# A nanobody against the endoribonuclease YbeY

The surface this nanobody covers on YbeY, an endoribonuclease from a Bacillota bacterium, spans a helix, neighbouring strands and a loop with acidic residues. Structures and binding outcomes alike come from modelling, and none is measured.

Target sequence: MQLQLFYEQEFEGAGDLAFLVNQTAQAVEEAFSTSFPKECYNVIVASEGLVRQLNRDFRHNDSVTDVLSFPLGAGDEITGEIYICWRRVESQAQEYGHSRQREFCFLLVHGILHLLGYDHGEEPNPEMRAMEEKILARLNLGRV

Starting nanobody: EVQLVESGGGLVQAGGSLRLSCVASGITSISNLMAWYRQPPGNERDWVATIRIVYPSYADSVKGRFTVSRDNAKNTLYLQMNSLEPEDTATYYCWDGGRQIWGQGTLVTVSS

Predicted starting complex, target first:
């Protein structure tokens, strides 16, 4: 599995997320016991404005959201894209009492699992939640 | 039946501009991955531009002159072509990457 990190703009307090992105890819591979050699995703750290626009244009929902995942199929070297709203990382980390790094990795894992086929439209999805917890445990990010 | 129909081709003088459109029918939305290709007379089909969700990619020969965009509400892909050169003469094809289907093409001729 290859993840490529991009920023829509500079985000105060985001720091360098590349290490976390790479660690998350490894944790996913370990949890599934496979390398996913055909999965190549762009991960975009995005503004509220961009995720609202994408949610409206591709999901017909004119609202801000925390993460959006888009399959691209086999016709390109990039097989999926994941957009993570940085403001939602900040606000949700504060609300839940977690680090911003832990919240970012949670949203990234959530986005990856949707691209891997956990996208059945029903929430909560118990199998997806169990896999999210398994992957996050491997990242050893603080729970407090 | 899903079909892609390109339009906006024609004859234009070097330095001119054209806007190509690709309208999808038989579906409710174009795919997340869309592209433009072109086939110069007597040559193979060449990649021109790809648009994913937000960020396009361009062949080096068209960077700065061509702009790809999408309008999901209209199920339409666009190619704005500026500063056209005789080497841009080709049949231009729309490609839906998710469905892996091609349009019929629209001819662009750039005269010197």
């Amino acid at each position: 599995m290859q993840l490529q990190l991009f920023y829509e703009q500079e985000f105060e307090g985001a720091g360098d997320l590349a290490f976390l992105v790479n660690q998350t890819a490894q944790a996913v591979e370990e949890a599934f016991s496979t390398s996913f050699p055909k999965e190549c995703y762009n991960v975009i750290v995005a503004s509220e404005g961009l995720v609202r626009q994408l949610n409206r244009d591709f999901r017909h929902n004119d609202s801000v959201t925390d993460v959006l995942s888009f399959p691209l199929g086999a016709g390109d070297e990039i097989t999926g894209e994941i957009y993570i709203c940085w403001r939602r990382v900040e606000s949700q980390a504060q609300e839940y009492g977690h680090s911003r790094q832990r919240e970012f990795c949670f949203l990234l894992v959530h986005g990856i699992l949707h691209l891997l086929g956990y996208d059945h439209g029903e929430e909560p999805n118990p199998e997806m939640r169990a896999m999210e917890e398994k992957i996050l445990a491997r990242l050893n990010l603080g729970r407090v | 039946e899903v079909q892609l129909v390109e339009s906006g081709g024609g004859l234009v003088q070097a330095g001119g501009s054209l806007r190509l459109s690709c309208v999808a029918s038989g579906i409710t939305s174009i795919s997340n991955l869309m592209a433009w290709y072109r086939q110069p007379p007597g040559n193979e089909r060449d990649w021109v531009a790809t648009i994913r969700i937000v960020y396009p990619s361009y062949a080096d020969s068209v960077k700065g002159r061509f702009t790809v965009s999408r309008d999901n509400a209209k199920n339409t892909l666009y190619l704005q072509m500026n500063s056209l050169e005789p080497e841009d003469t080709a049949t231009y094809y729309c490609w839906d990457g998710g469905r892996q289907i091609w349009g019929q093409g629209t001819l662009v001729t750039v005269s010197s």

Numbering runs sequentially along each chain, without an antibody numbering scheme. Every mutation is in the binder, and each mutant is built from and compared with the template, the best design so far.

At the outset, the binder's CDR1 lies along the target loop, while its CDR2 reaches across the loop, helix and strands.

## The CDR1 and CDR2 contacts

The binder bearing Asn32Arg and Val54Thr is predicted to engage the target much less tightly than the template does. In the template, Asn32 hydrogen-bonds to the backbone of target Pro71, and Val54 rests against target Leu54 and Tyr83. The mutant yields no reliable model of the complex, so neither mutation can be singled out.

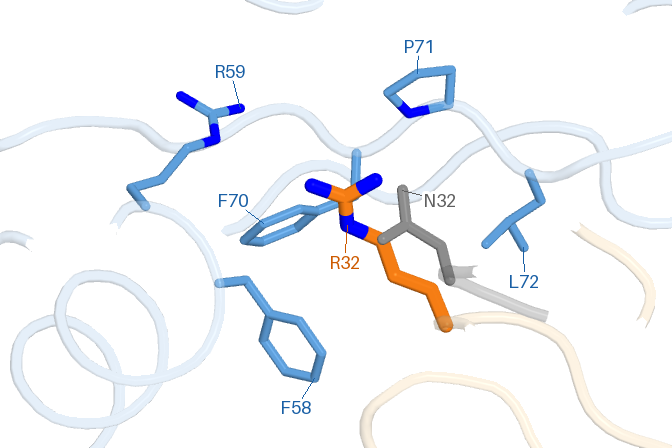
Asn32Arg near target Phe58, Phe70 and Pro71, with the old side chain gray, the new one orange and target residues blue. In every panel, a dashed line is a polar contact in that particular model; the text follows the consensus of the predictions, so the two can differ.

Asn32Met with Tyr55His greatly weakens predicted affinity. Methionine lacks asparagine's polar amide, and histidine offers a smaller, more polar ring where Tyr55 meets target Ile44. Either could matter, but the mutant's placement is too uncertain to tell.

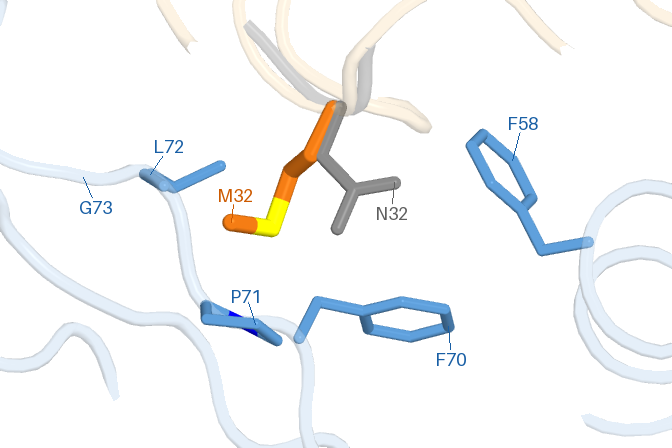
Asn32Met overlaid on the template pose, near target Phe70 and Pro71.

Relative to the template, Asn32Arg, Arg52Phe and Ile53Arg make the modelled interaction far weaker. Arg52 normally forms a salt bridge with target Asp76, while Ile53 sits among target Leu54, Phe58, Phe70, Leu72 and Tyr83. No dependable pose emerges, plausibly because one charge is removed from an acidic neighbourhood and another is pushed into a hydrophobic one.

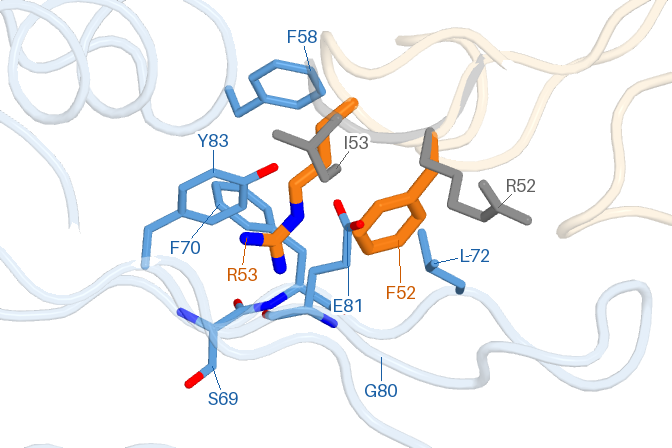
Arg52Phe and Ile53Arg overlaid on the template pose, near target Phe58, Phe70, Glu81 and Tyr83.

The mutant carrying Leu33Arg, Arg52His and Gln100Asn is expected to bind much less tightly. Leu33 lies against target Leu72, Gly75 and Asp76, whereas Gln100 in CDR3 has no lasting contact. The complex is unresolved, but a short, mostly neutral histidine probably cannot keep the salt bridge, and the new arginine evidently does not rescue binding in the model.

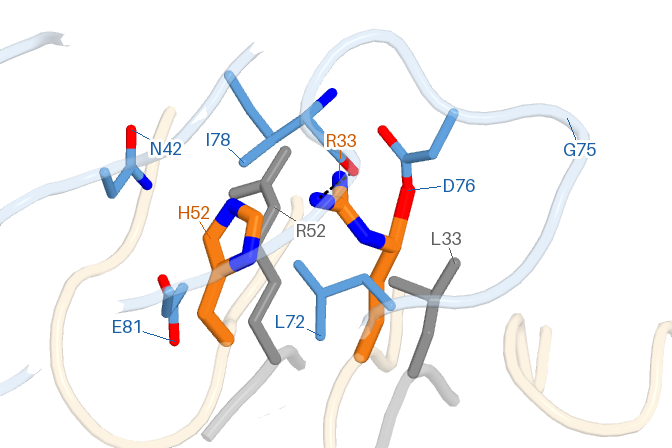
Arg52His and Leu33Arg near target Leu72, Asp76 and Glu81.

Asn32Met together with Ile53Pro sharply lowers predicted affinity. Proline constrains the CDR2 backbone and would fill less of the hydrophobic site that Ile53 occupies. With no trustworthy pose and a second mutation present, this remains an inference.

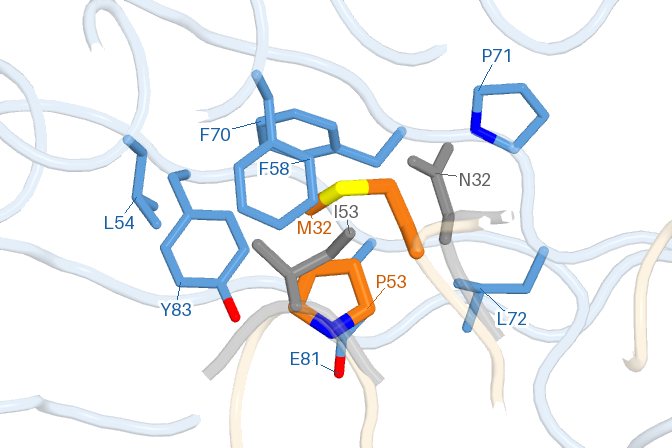
Ile53Pro and Asn32Met overlaid on the template pose, near target Phe58, Phe70 and Tyr83.

## The strands and the acidic loop

Asn32Arg, Tyr55Met and Gly98Asp make the computed interaction far stronger, and this mutant becomes the template. Flexible Met55 keeps the contact with target Ile44 and also reaches target Phe6 and Glu81. Arg32 retains the bond to target Pro71 and leans on target Phe58 instead of Phe70, while Asp98 in CDR3 finds no regular partner.

Elsewhere, Ile30 settles against target Asp57 and Phe58, and the Val54 backbone bonds to target Tyr83, although the binder's Leu33 and Arg70 lose contacts. Met55 is a plausible contributor, but the gain belongs to the mutations as a group.

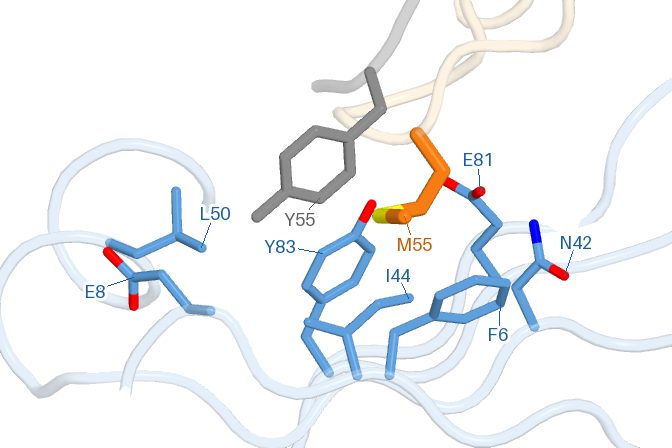
Tyr55Met near target Phe6, Ile44 and Glu81.

The binder bearing Arg52Phe alone is predicted to hold the target far less tightly. Arginine lies along target Leu72, Ile78 and Glu81 and pairs its charge with target Asp76. Phenylalanine leaves the binder without a convincing pose, suggesting that hydrophobic bulk cannot replace the salt bridge.

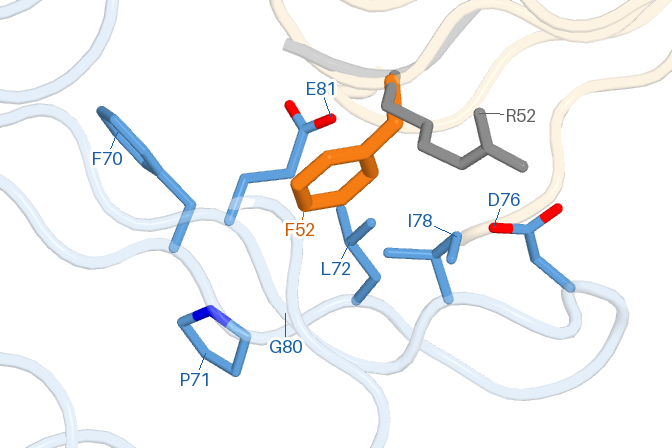
Arg52Phe overlaid on the template pose, near target Leu72, Asp76, Ile78 and Glu81.

## Beside the helix

Ser31Gly weakens predicted affinity. Serine only grazes target Phe58, yet with glycine the neighbouring Ile30 loses target Asp57 and Phe58, a loss that a new contact between framework Asn72 and target Phe58 does not offset. Serine may help to shape CDR1.

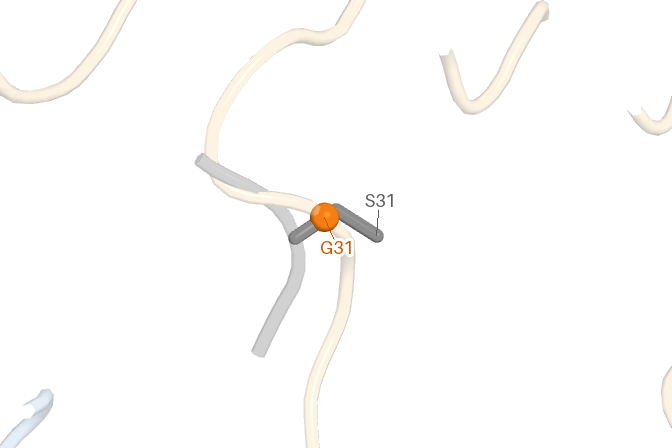
Ser31Gly, with no target residue near enough to draw.

Relative to the template, Ile30His with Thr50Asn makes the modelled interaction weaker. His30 still meets target Asp57 and Phe58, and Asn50 in CDR2 brushes target Asp76 as threonine does. Arg32 loses its contact with target Phe58, but the contacts do not reveal which mutation is responsible.

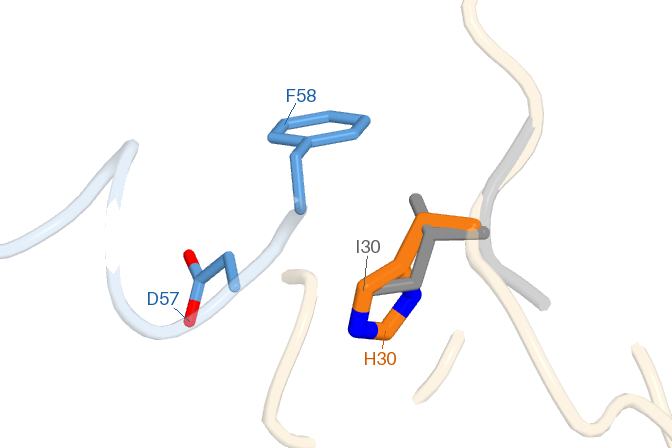
Ile30His near target Asp57 and Phe58.

The mutant with Ile30Trp and Ile53Gly is expected to bind far less tightly, and its position on the target is uncertain. Glycine removes the side chain that nestles among target Leu54, Phe58, Phe70 and Tyr83, probably leaving a cavity. Tryptophan might also crowd the target helix.

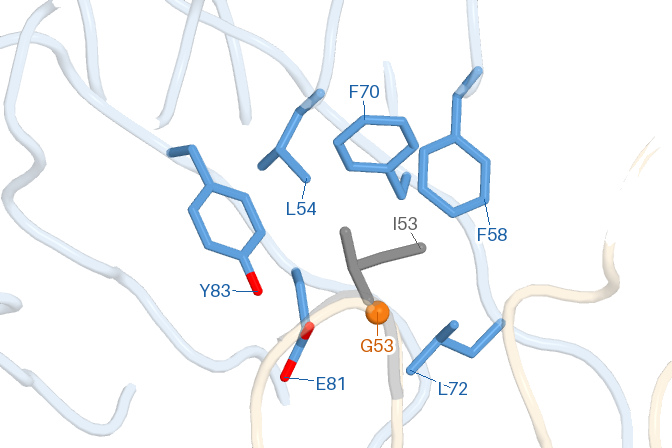
Ile53Gly overlaid on the template pose, near target Leu54, Phe58, Phe70 and Tyr83.

Arg32Tyr with Gly97Met improves predicted affinity, and both pass into the template. Tyr32 gives up arginine's bond to the backbone of target Pro71, but lies against target Phe58, Phe70, Pro71 and Leu72 and hydrogen-bonds to target Arg59. Met97 in CDR3 skims target Gly75 and Asp76, and Ile53 regains target Leu72. An aromatic ring suits these largely nonpolar surroundings, though its contribution is not isolated.

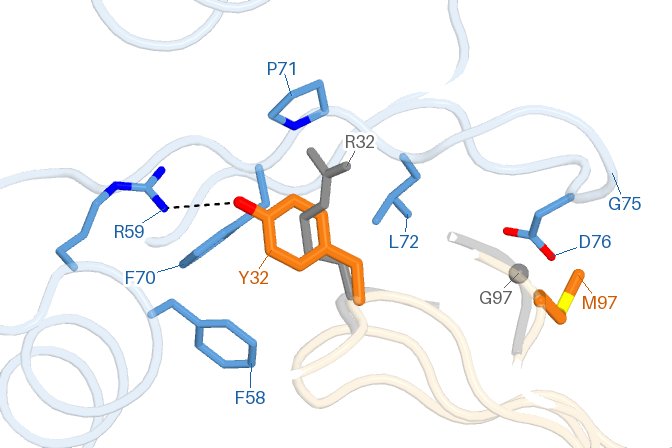
Arg32Tyr and Gly97Met near target Phe58, Arg59, Phe70, Pro71 and Gly75.

## Along the target loop

Tyr32Phe and Arg52Glu make the computed interaction far weaker, with no credible pose. Phenylalanine keeps the ring but lacks the hydroxyl, while glutamate would bring a negative charge beside target Asp76 and Glu81. Repulsion is the likelier explanation, so the mutant says little about the hydroxyl.

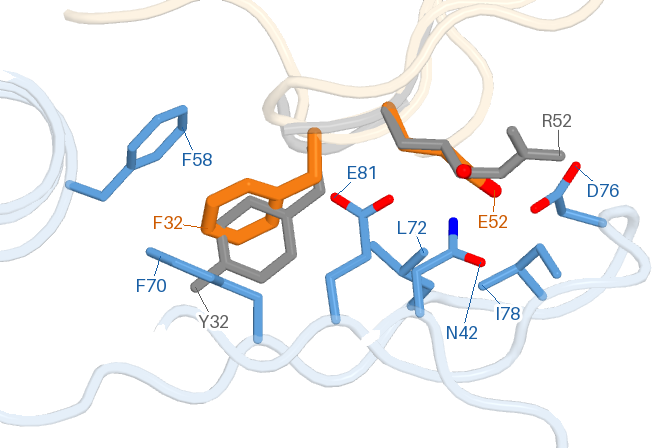
Tyr32Phe and Arg52Glu overlaid on the template pose, near target Phe70, Asp76 and Glu81.

The binder bearing Ile30Leu, Tyr32Trp and Arg52Asn is predicted to engage the target much less tightly. Its contacts cannot be modelled reliably. Short, neutral asparagine cannot form a salt bridge with target Asp76, which may suffice to explain the loss whatever leucine and the larger ring do.

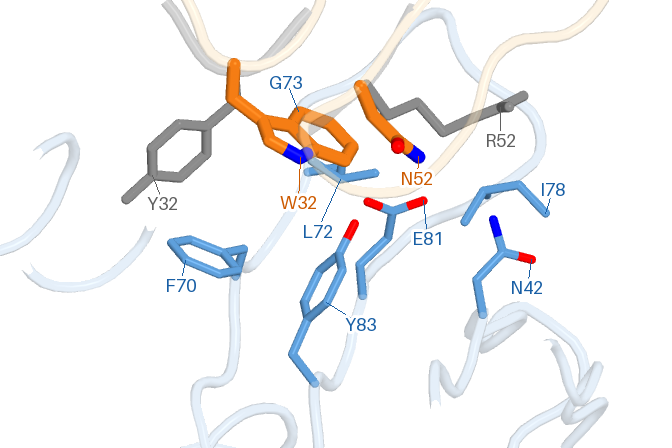
Tyr32Trp and Arg52Asn overlaid on the template pose, near target Phe70, Leu72 and Glu81.

Ile30Leu with Arg52Tyr greatly reduces predicted affinity. Tyr52 keeps contact with target Leu72 and Ile78 and hydrogen-bonds to target Asp76, but loses the charge pairing and the contact with target Glu81. Leu30 only brushes target Phe58, and the binder's Tyr32, Leu33 and Val54 each shed contacts. A neutral hydrogen bond seems a poor substitute for the salt bridge, though leucine may share the blame.

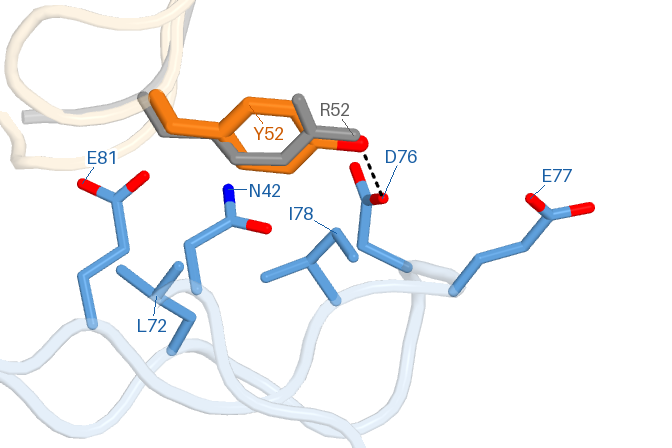
Arg52Tyr near target Leu72, Asp76, Ile78 and Glu81.

## The edges of the interface

Relative to the template, Val54Thr makes the modelled interaction stronger, and it is carried forward. Threonine is shaped like valine and preserves both the contacts with target Leu54 and Tyr83 and the backbone bond to the latter. Its hydroxyl adds a further hydrogen bond to target Tyr83, the likely source of the gain. The same mutation accompanies Asn32Arg in the first mutant, so a poor combination can contain mutations that serve well in another background.

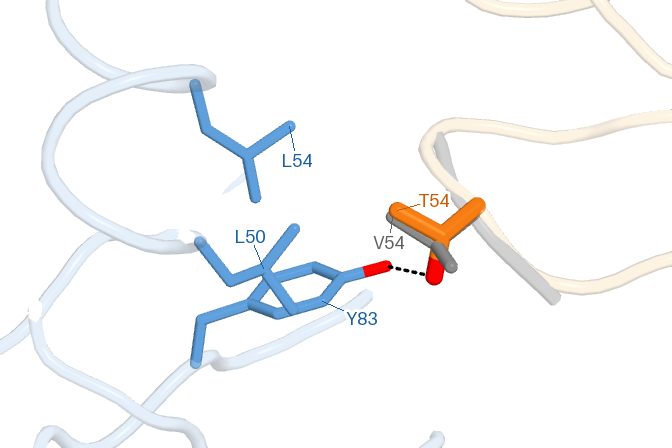
Val54Thr near target Leu50, Leu54 and Tyr83.

The mutant carrying Leu33Ile and Met97Gly is expected to bind about as tightly as the template, which is retained. Ile33 meets target Leu72 and Asp76 just as leucine does. Gly97 gives up methionine's contact with target Gly75, and Ile53 loses target Leu72. Unless the two mutations offset each other, Met97 contributes little.

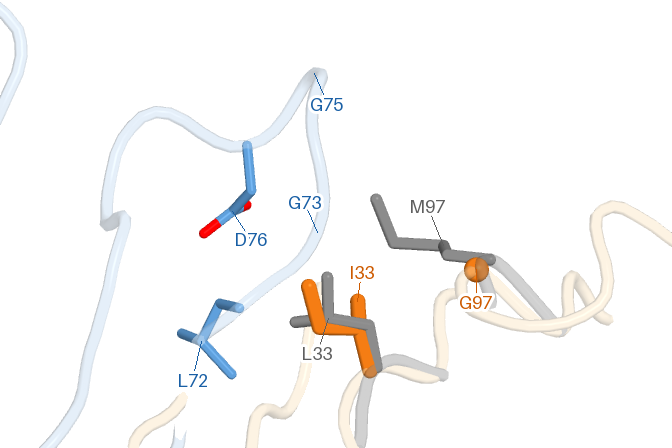
Leu33Ile and Met97Gly near target Leu72, Gly75 and Asp76.

Ser31Leu with Tyr32Val severely weakens predicted affinity, leaving the binding mode unsettled. Valine is probably too small to cover target Phe58, Phe70, Pro71 and Leu72 as tyrosine does, and leucine adds bulk where serine has only a glancing contact.

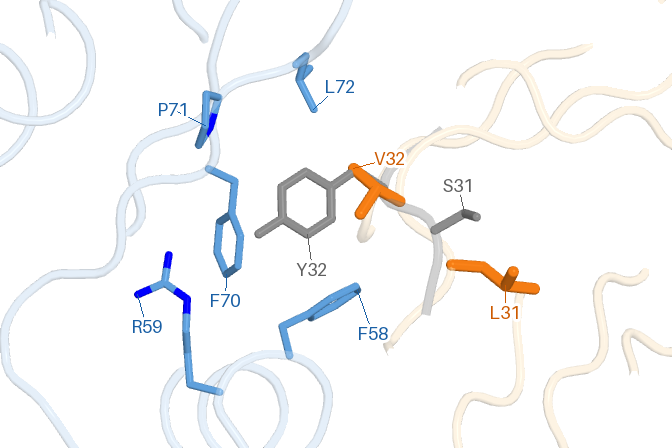
Tyr32Val and Ser31Leu overlaid on the template pose, near target Phe58, Phe70 and Pro71.

Ser31Met makes the computed interaction far weaker. Methionine grazes target Phe58 much as serine does, while Tyr32 loses target Pro71. These small differences hardly explain so large a loss, although a disturbed CDR1 shape would fit the glycine and leucine mutants too.

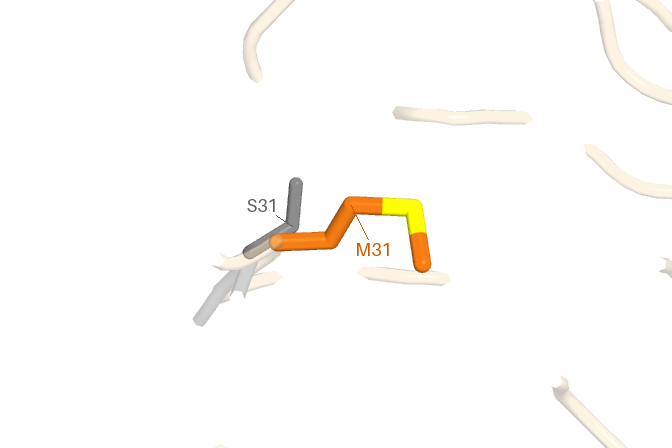
Ser31Met, with no target residue near enough to draw.

## What the YbeY surface wants

The best design differs from the start by Asn32Tyr, Val54Thr, Tyr55Met, Gly97Met and Gly98Asp. It is predicted to bind far more tightly, with a confidently modelled interface.

Final nanobody: EVQLVESGGGLVQAGGSLRLSCVASGITSISYLMAWYRQPPGNERDWVATIRITMPSYADSVKGRFTVSRDNAKNTLYLQMNSLEPEDTATYYCWDMDRQIWGQGTLVTVSS

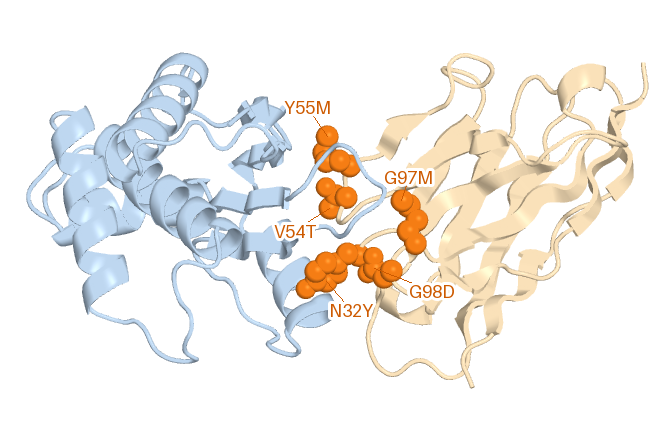
The final complex, with the target pale blue, the binder pale orange and side chains that differ from the start as orange spheres.

The predictions favor an interface centred on CDR2. Binder position 52 calls for arginine, long and positively charged, to pair with target Asp76. Position 53 suits a branched hydrophobic side chain such as isoleucine, set among target Leu54, Phe58, Phe70, Leu72 and Tyr83. Threonine at 54 both contacts and hydrogen-bonds to target Tyr83, and methionine at 55 spreads over target Phe6, Ile44 and Glu81, though its benefit is not isolated.

In CDR1, the models favor tyrosine at 32 against target Phe58, Phe70, Pro71 and Leu72, supported by isoleucine at 30, serine at 31 and leucine or isoleucine at 33. CDR3 appears peripheral.

The predictions argue against neutral or acidic residues at binder position 52 and against either removing or enlarging the serine side chain at 31. On the weaker evidence of combined mutations, they also disfavor arginine, proline or glycine at 53.